Designing a minibinder against a tail assembly chaperone

The target is a tail assembly chaperone, with the sequence: MTNILTFDDLMAEVEETYKAIPFQGPTGEVFNLRALVLLPRHERKAILDAVKIVNDGESDADSQEDAIDAVLLAVADNANGFSAVLDALPLAAKAKLIKAWSEATQAPEA

The starting minibinder is: SSEPERKFFAVIFSLDPSKEDEIIRAHEELMASDLHSDEEKEIFHLHYLIGLNAVRLLRREQEAAAGQ

Predicted starting complex, target first:
């Protein structure tokens, strides 16, 4: 047995602690929507930039929905496949998905 | 979890378009508290911006349905 902590072992431990919420798309493919704490800093920064612009200035509904899509694509474990799923979701469904994702993956207890 | 944290997430999880001001105030209280690290506050702030955008979009949808 080695005593080296591997990248995969570490990621498996943190992914068990901060569980993603699974979402099954229309083809049966499952996308895991990750907790924000598991994203690398640069991806969290990209989300911040996307939603801050929409919230700080005058925006329209298309820009607000683009920001929702950007968040969902950033947290999904397969952004390319998930893009097609988002294209098929009506706005009301995207809002419900954001709520479920946020609820399931909120920051850990202090 | 802290009281400001629980209050913030309770109000934002509702995604209630009528509670935008309450969401803003709960977020301000959470950010002003000394109970959380900068890293924790970064995560709270991201959830706030995401939720606020969703609330504002849902408000637009409700107003369009009611006015049309």
């Amino acid at each position: 047995m080695t005593n080296i902590l591997t990248f995969d072992d570490l990621m498996a431990e943190v992914e068990e602690t901060y569980k993603a919420i699974p979402f099954q798309g229309p083809t049966g493919e499952v996308f895991n929507l990750r907790a924000l704490v598991l994203l690398p800093r640069h991806e969290r920064k990209a989300i911040l930039d996307a939603v801050k612009i929409v919230n700080d200035g005058e925006s329209d509904a298309d820009s607000q929905e683009d920001a929702i899509d950007a968040v969902l694509l950033a947290v999904a474990d397969n952004a390319n496949g998930f893009s097609a799923v988002l294209d098929a979701l009506p706005l009301a469904a995207k809002a419900k998905l954001i709520k479920a994702w946020s609820e399931a993956t909120q920051a850990p207890e202090a | 979890s802290s009281e400001p944290e629980r209050k913030f997430f309770a109000v934002i999880f509702s995604l209630d378009p009528s509670k935008e001001d309450e969401i803003i105030r709960a977020h301000e209280e959470l950010m002003a508290s000394d109970l959380h690290s900068d890293e924790e506050k970064e995560i709270f702030h991201l959830h706030y911006l995401i939720g606020l955008n969703a609330v504002r979009l849902l408000r637009r949808e409700q107003e369009a349905a009611a006015g049309q």

Every structure and every change in binding described here comes from computation, not measurement.

If His36Lys + Glu40Val is made in the starting binder, it is predicted to bind the target worse. Neither His36, in a loop, nor Glu40, early in helix 3, has a steady contact with the target. The variant cannot be placed with confidence, so contacts do not explain the loss. The starting sequence remains the working design.

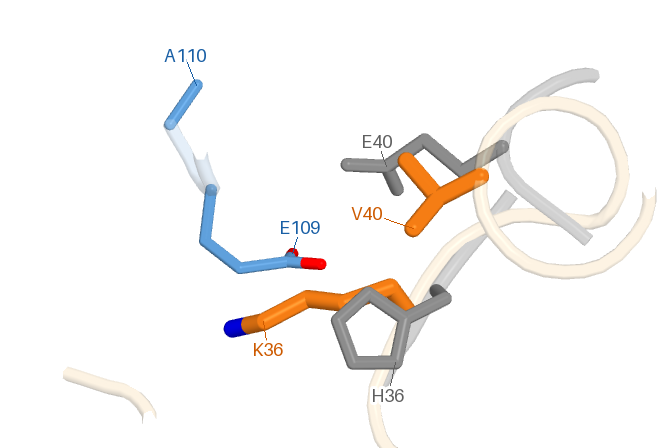
His36Lys + Glu40Val, with old side chains in gray, new ones in orange, and target Glu109 and Ala110 in blue. Only one of the repeated predictions is pictured each time, with dashes for its possible hydrogen bonds; the text counts only contacts that most of the models share.

The model says Phe13Tyr + Asp38Glu weakens the interface. Binder Phe13, on helix 1, lies against target Ser102, Glu103 and Gln106, and its backbone hydrogen-bonds to target Lys99, whereas binder Asp38, on helix 3, has no steady partner. That makes the added hydroxyl the likelier culprit, but no reliable structure emerges and this step cannot separate the substitutions. Both are dropped.

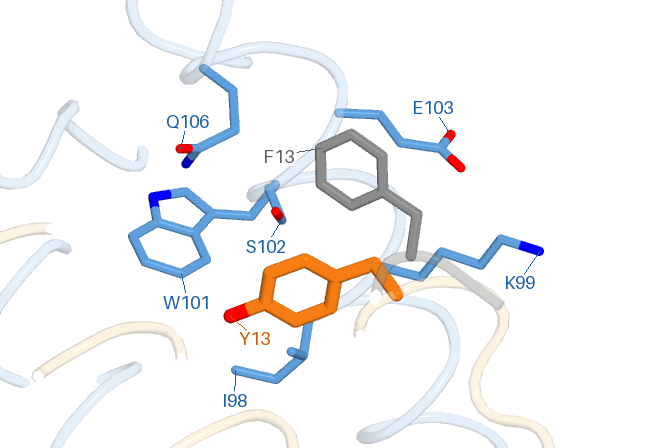
Phe13Tyr with target Lys99, Ser102, Glu103 and Gln106.

With His45Trp in place, the binder is expected to bind much less readily. His45, on helix 3, only grazes target Leu48. A bulky indole may be hard to accommodate at this edge of the interface, though the modelled complex is too uncertain to show it. The histidine stays.

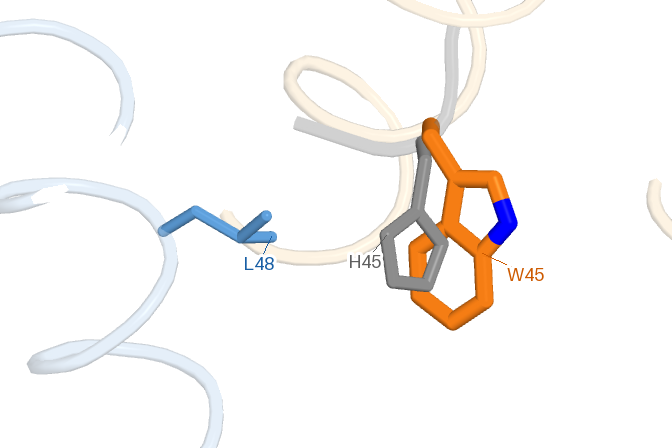
His45Trp beside target Leu48.

Carrying Leu46Ile + His47Tyr, the binder is impaired in predicted binding relative to the working design. Both positions are on the face of helix 3 that meets the target: Leu46 touches target Leu36, Arg44, Ile47 and Leu48, and His47 touches target Leu36, Trp101 and Ser102. Moving a branch point and enlarging the neighbouring ring could upset that fit, but without a trustworthy pose the loss cannot be pinned on either. The pair is set aside.

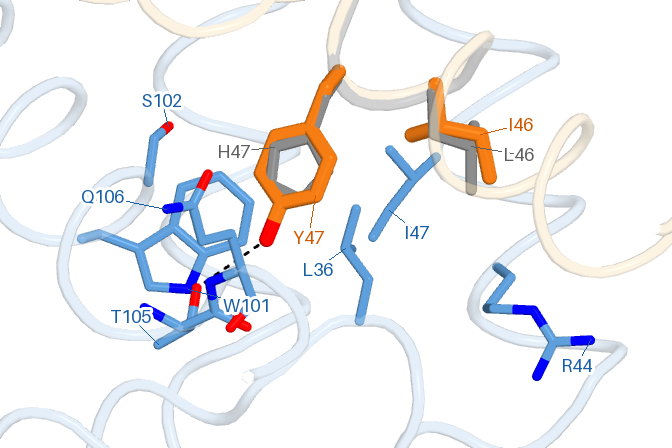
Leu46Ile + His47Tyr among target Leu36, Arg44, Ile47, Trp101 and Ser102.

For the Glu42Leu + Leu52Ile variant, we'd expect binding to be far weaker than the working design's. On helix 3, Glu42 forms a salt bridge with target Arg44, and Leu52 rests on target Asn55. Leucine cannot pair with a charge, and a beta-branched isoleucine may sit differently against the asparagine. Either could contribute, since the variant has no dependable structure to tell them apart, and neither is kept.

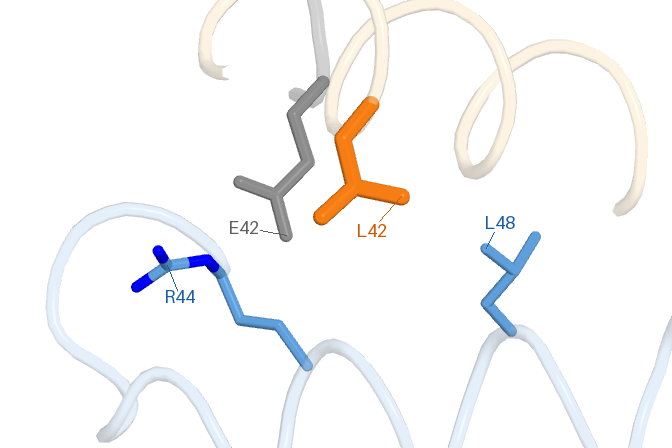
Glu42Leu near target Arg44 and Leu48.

Computed binding under Leu46Ile alone is greatly improved. Where the leucine reaches target Leu36, Arg44, Ile47 and Leu48, the isoleucine keeps only Leu36 and Leu48. Elsewhere, binder Leu15 picks up target Ala95, and the salt bridge from binder Glu42 to target Arg44 disappears, so that bridge seems dispensable. The contacts do not readily account for so large a gain; perhaps the more compact side chain lets the helix settle better against the target's leucines. The result also points to His47Tyr as the burden in the earlier pair. Ile46 enters the working design.

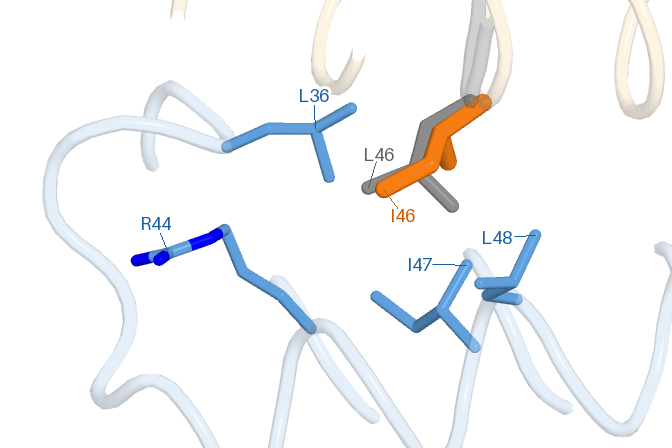
Leu46Ile with target Leu36, Arg44, Ile47 and Leu48.

If Phe13Tyr is now made by itself, the binder is predicted to bind far worse. In the working design, Phe13 lies on target Ser102 and Glu103. The tyrosine keeps Ser102 and the backbone hydrogen bond to target Lys99, but trades Glu103 for target Ile98. Its hydroxyl finds no hydrogen-bond partner on the target, and an unsatisfied polar group near a hydrophobic surface could be costly. The working design is unchanged.

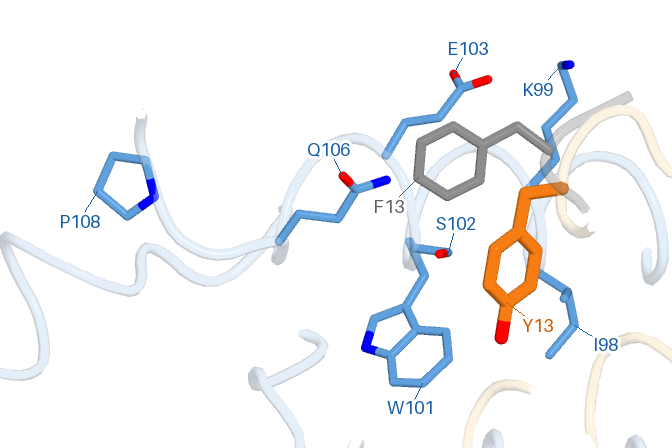
Phe13Tyr with target Ile98, Lys99, Ser102 and Glu103.

The model says Ile46Tyr weakens the interface severely. The tyrosine still meets target Leu36 and Leu48 and adds Arg44, but contacts fall away along helix 3: binder Ile43 leaves target Leu36, binder Leu49 stops packing against target Asn55, and binder Asn53 leaves target Val54. The large ring appears to prop the helix away from the surface, which fits the preference for isoleucine over the longer leucine. Ile46 is retained.

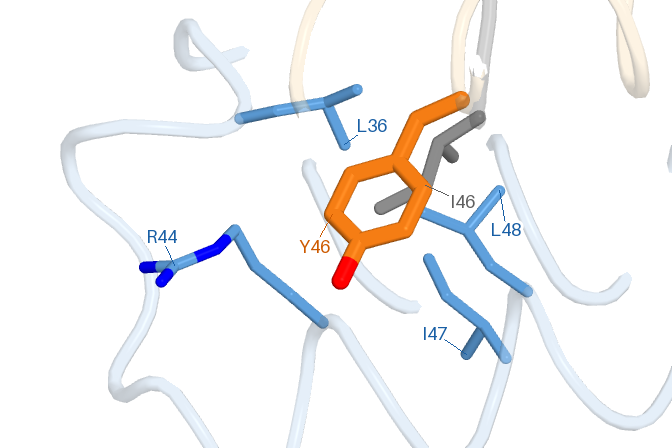
Ile46Tyr with target Leu36, Arg44, Ile47 and Leu48.

Given Gly51Phe, the binder is expected to bind the target more readily. The glycine, midway along helix 3, makes no steady contact, while the phenylalanine reaches target Ile98, Lys99 and Ser102. The ring probably fills vacant space, covering the isoleucine and the aliphatic stretch of the lysine, and replacing a glycine may also steady the helix. Phe51 joins Ile46 in the working design.

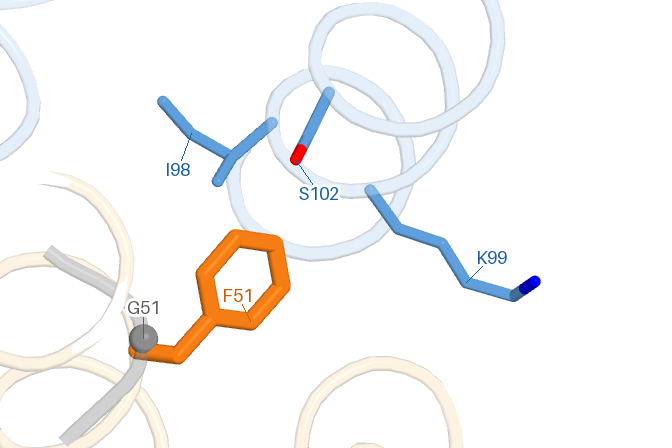
Gly51Phe with target Ile98, Lys99 and Ser102.

Carrying Phe9Tyr, the binder is essentially unchanged in predicted binding. Either ring at this helix 1 position leans on target Gln106, and the hydroxyl adds no bond to the target. Further off, binder Arg60 gains a hydrogen bond to the backbone of target Asp60, without evident benefit. The working design keeps Phe9.

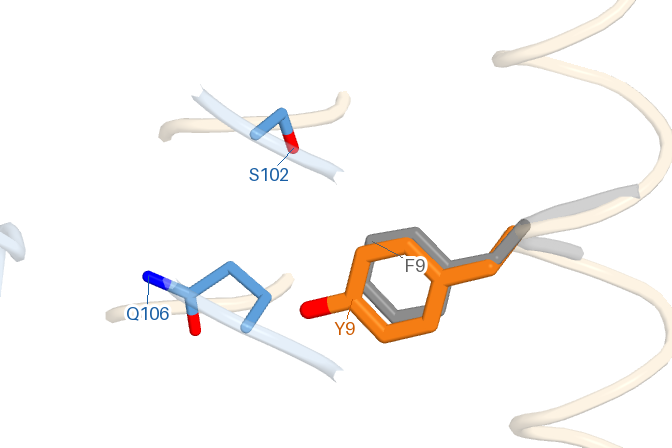
Phe9Tyr near target Ser102 and Gln106.

For the Asn53Leu variant, we'd expect binding on par with the working design's. Asn53, on helix 3, sits against target Val54 and Gln64 and hydrogen-bonds to both the backbone and side chain of that glutamine. Leucine gives up those bonds, keeps the packing and extends it to target Ile68. Hydrophobic contact seems roughly to repay the lost polar interactions, and Asn53 stays.

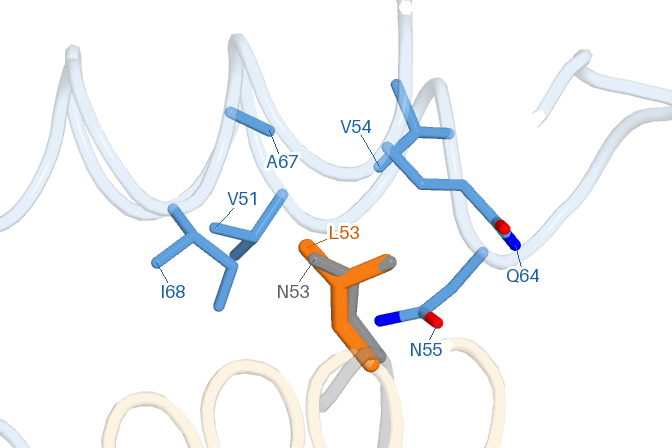
Asn53Leu among target Val54, Asn55, Gln64 and Ile68.

Modelled binding under Leu15Phe is preserved. From the loop after helix 1, leucine and phenylalanine both touch target Ala95 and Lys99, so the larger side chain finds no new partner. The backbone of binder Asn53 gains a hydrogen bond to target Gln64, while binder Ile43 loses target Val37. The substitution is not carried forward.

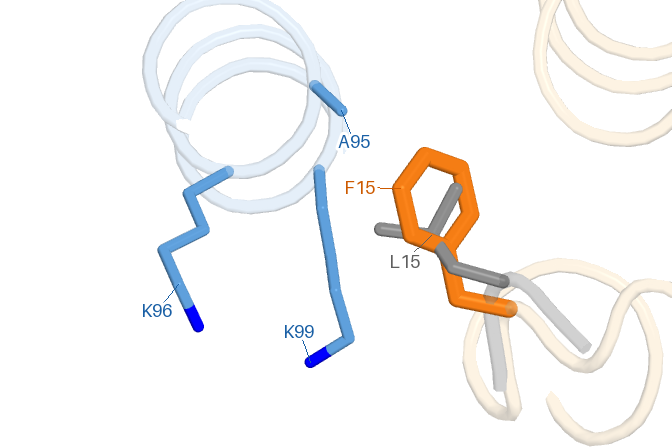
Leu15Phe with target Ala95, Lys96 and Lys99.

If Phe13Val + Phe44Leu is made, the binder is predicted to bind about equally well. Valine at 13 holds on to target Glu103 but not Ser102, and leucine at 44, on helix 3, loses a faint contact with target Gln106. Binder Ile43 and Leu58 part from target Val37 and Ala95 respectively, and binder Arg60 gains the bond to target Asp60. Neither ring looks essential in this background, but with nothing gained, both remain.

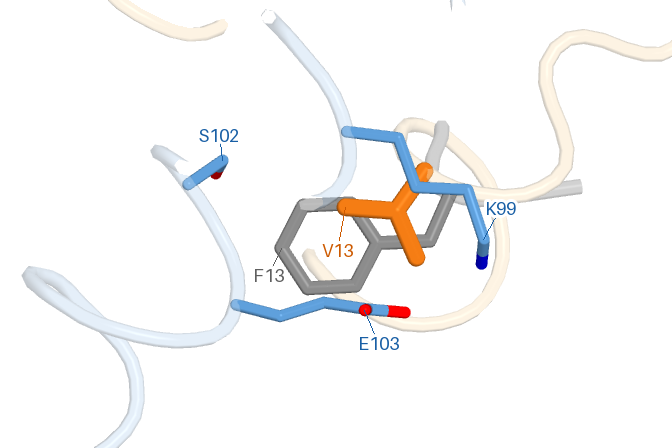
Phe13Val with target Lys99, Ser102 and Glu103.

The model says Glu5Ala + Phe13Tyr strengthens the interface. Glu5, on helix 1, only brushes target Gln106, and the alanine has no steady contact. Tyr13 adds target Lys99 to the packing on Ser102 and Glu103, and now hydrogen-bonds to the backbones of those last two and to the Ser102 side chain. Binder Arg60 again gains its bond to target Asp60, and binder Leu58 loses target Ala95.

The tyrosine thus has polar partners it lacked when tried alone. One reading is that binder Phe51, now lying on target Ile98, steers the ring toward them. However, no variant separates that effect from Glu5Ala, so the gain belongs to the pair, and both enter the working design.

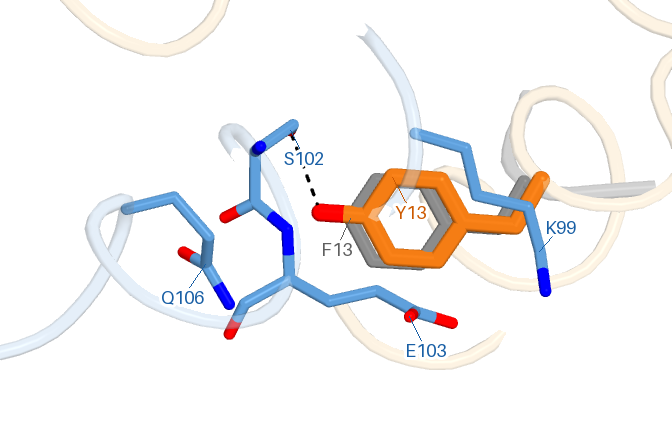
Phe13Tyr alongside target Lys99, Ser102, Glu103 and Gln106.

With His47Thr + Asn53Ser in place, the binder is expected to bind less readily. Binder His47 nestles against target Leu36, Trp101, Ser102 and Gln106 and hydrogen-bonds to Ser102; threonine makes only glancing contacts there. Serine at 53 likewise loses the bonds to target Gln64 and merely skims Val54, Asn55 and Ile68. Among the shifts elsewhere, binder Phe9 and Tyr13 reach target Ala107, while binder Arg60 loses its bond to target Asp60 and its contact with Ala61. Both new side chains look too short for their sites, though their shares of the loss are unknown. Neither is adopted.

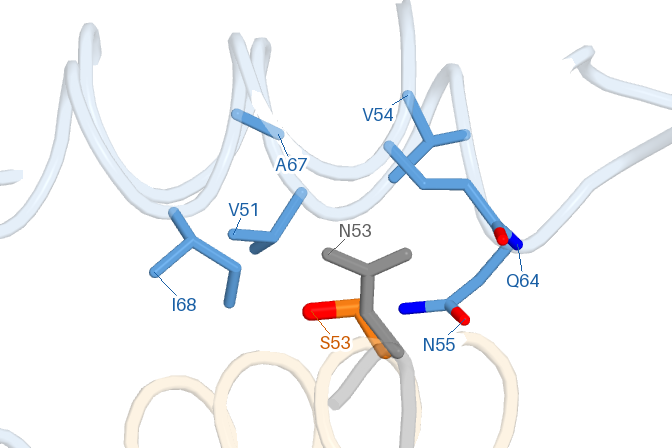
Asn53Ser among target Val54, Asn55, Gln64 and Ile68.

Carrying Arg60Lys, the binder is about level with the working design in computed binding. The arginine, late in helix 3, hydrogen-bonds to the backbones of target Ser59 and Asp60 and to Gln64, and lies over Asp60 and Ala61. Lysine keeps the bonds to Ser59 and Gln64 and moves its packing to Gln64. A long, positively charged donor of either kind seems to suit this target loop. Arg60 stays.

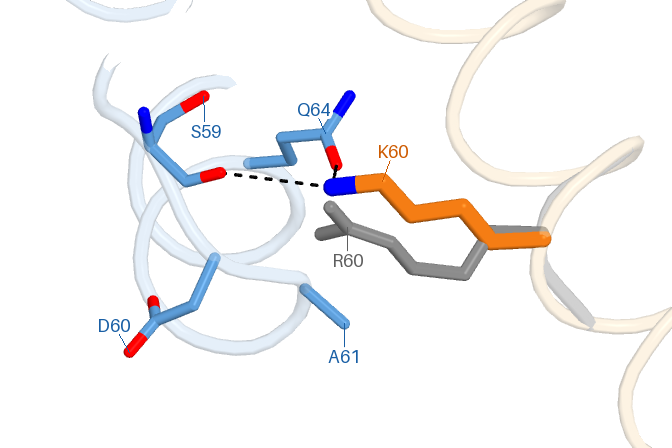
Arg60Lys with target Ser59, Asp60, Ala61 and Gln64.

For the Leu49Pro variant, we'd expect binding to be weaker than the working design's. Binder Leu49 covers target Val51, Lys52 and Asn55; proline retains only Val51 and the backbone hydrogen bond to Asn55. Nearby, binder Ile46 loses target Leu48 as binder His45 takes it up, binder Ile50 gains target Val51, and the salt bridge from binder Glu42 to target Arg44 returns. Proline has no amide hydrogen to give a helix, so this rearrangement may reflect a distorted helix 3. Leu49 is kept.

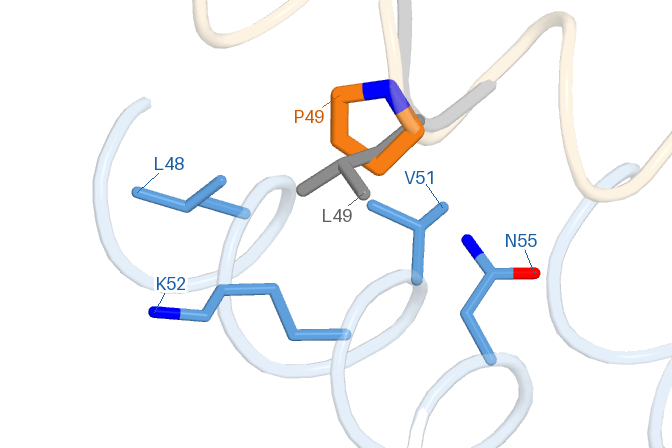
Leu49Pro with target Leu48, Val51, Lys52 and Asn55.

The best design overall carries Glu5Ala + Phe13Tyr + Leu46Ile + Gly51Phe. It is predicted to bind far better than the start, and its interface is modelled with confidence. Its sequence is: SSEPARKFFAVIYSLDPSKEDEIIRAHEELMASDLHSDEEKEIFHIHYLIFLNAVRLLRREQEAAAGQ

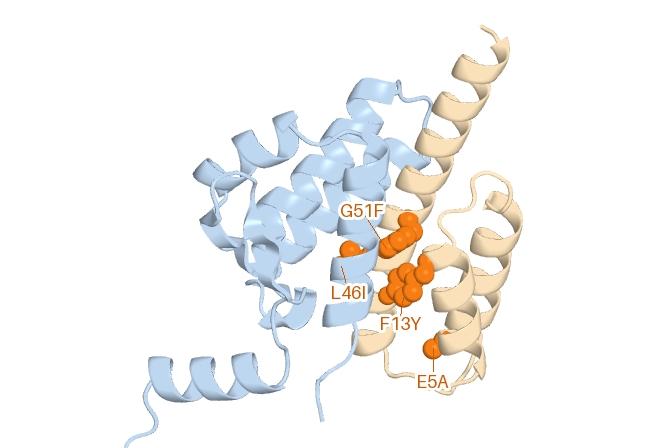
The final complex, with the target in pale blue, the binder in pale orange and the side chains that differ from the start as orange spheres.

Against this target, the predictions favor a continuous helix with a closely fitted hydrophobic face. Binder Ile43 and Ile46 cover the target patch of Leu36, Val37 and Leu48, and at 46 isoleucine does much better than leucine or tyrosine. Phenylalanine at 51 is preferred to glycine and reaches target Ile98, Lys99 and Ser102. Binder Leu49 covers target Val51, Lys52 and Asn55. Binder Ile50, on target Val71, Ile98 and Trp101, and binder Leu57, around target Gln64 and Leu91, extend this face, although neither is varied here.

At the polar sites, the predictions favor side chains long enough to reach their partners: histidine at binder position 47, asparagine or leucine at 53, and arginine or lysine at 60. On helix 1, position 9 accepts phenylalanine or tyrosine, while tyrosine at 13 is favored only in the design that also has Phe51 and Ala5, where it hydrogen-bonds to target Ser102 and Glu103. They argue against tryptophan at binder position 45, tyrosine at 46 and probably 47, proline at 49, and shortening 47 and 53 together. The pairs His36Lys + Glu40Val and Glu42Leu + Leu52Ile are also disfavored, for reasons the structures leave open.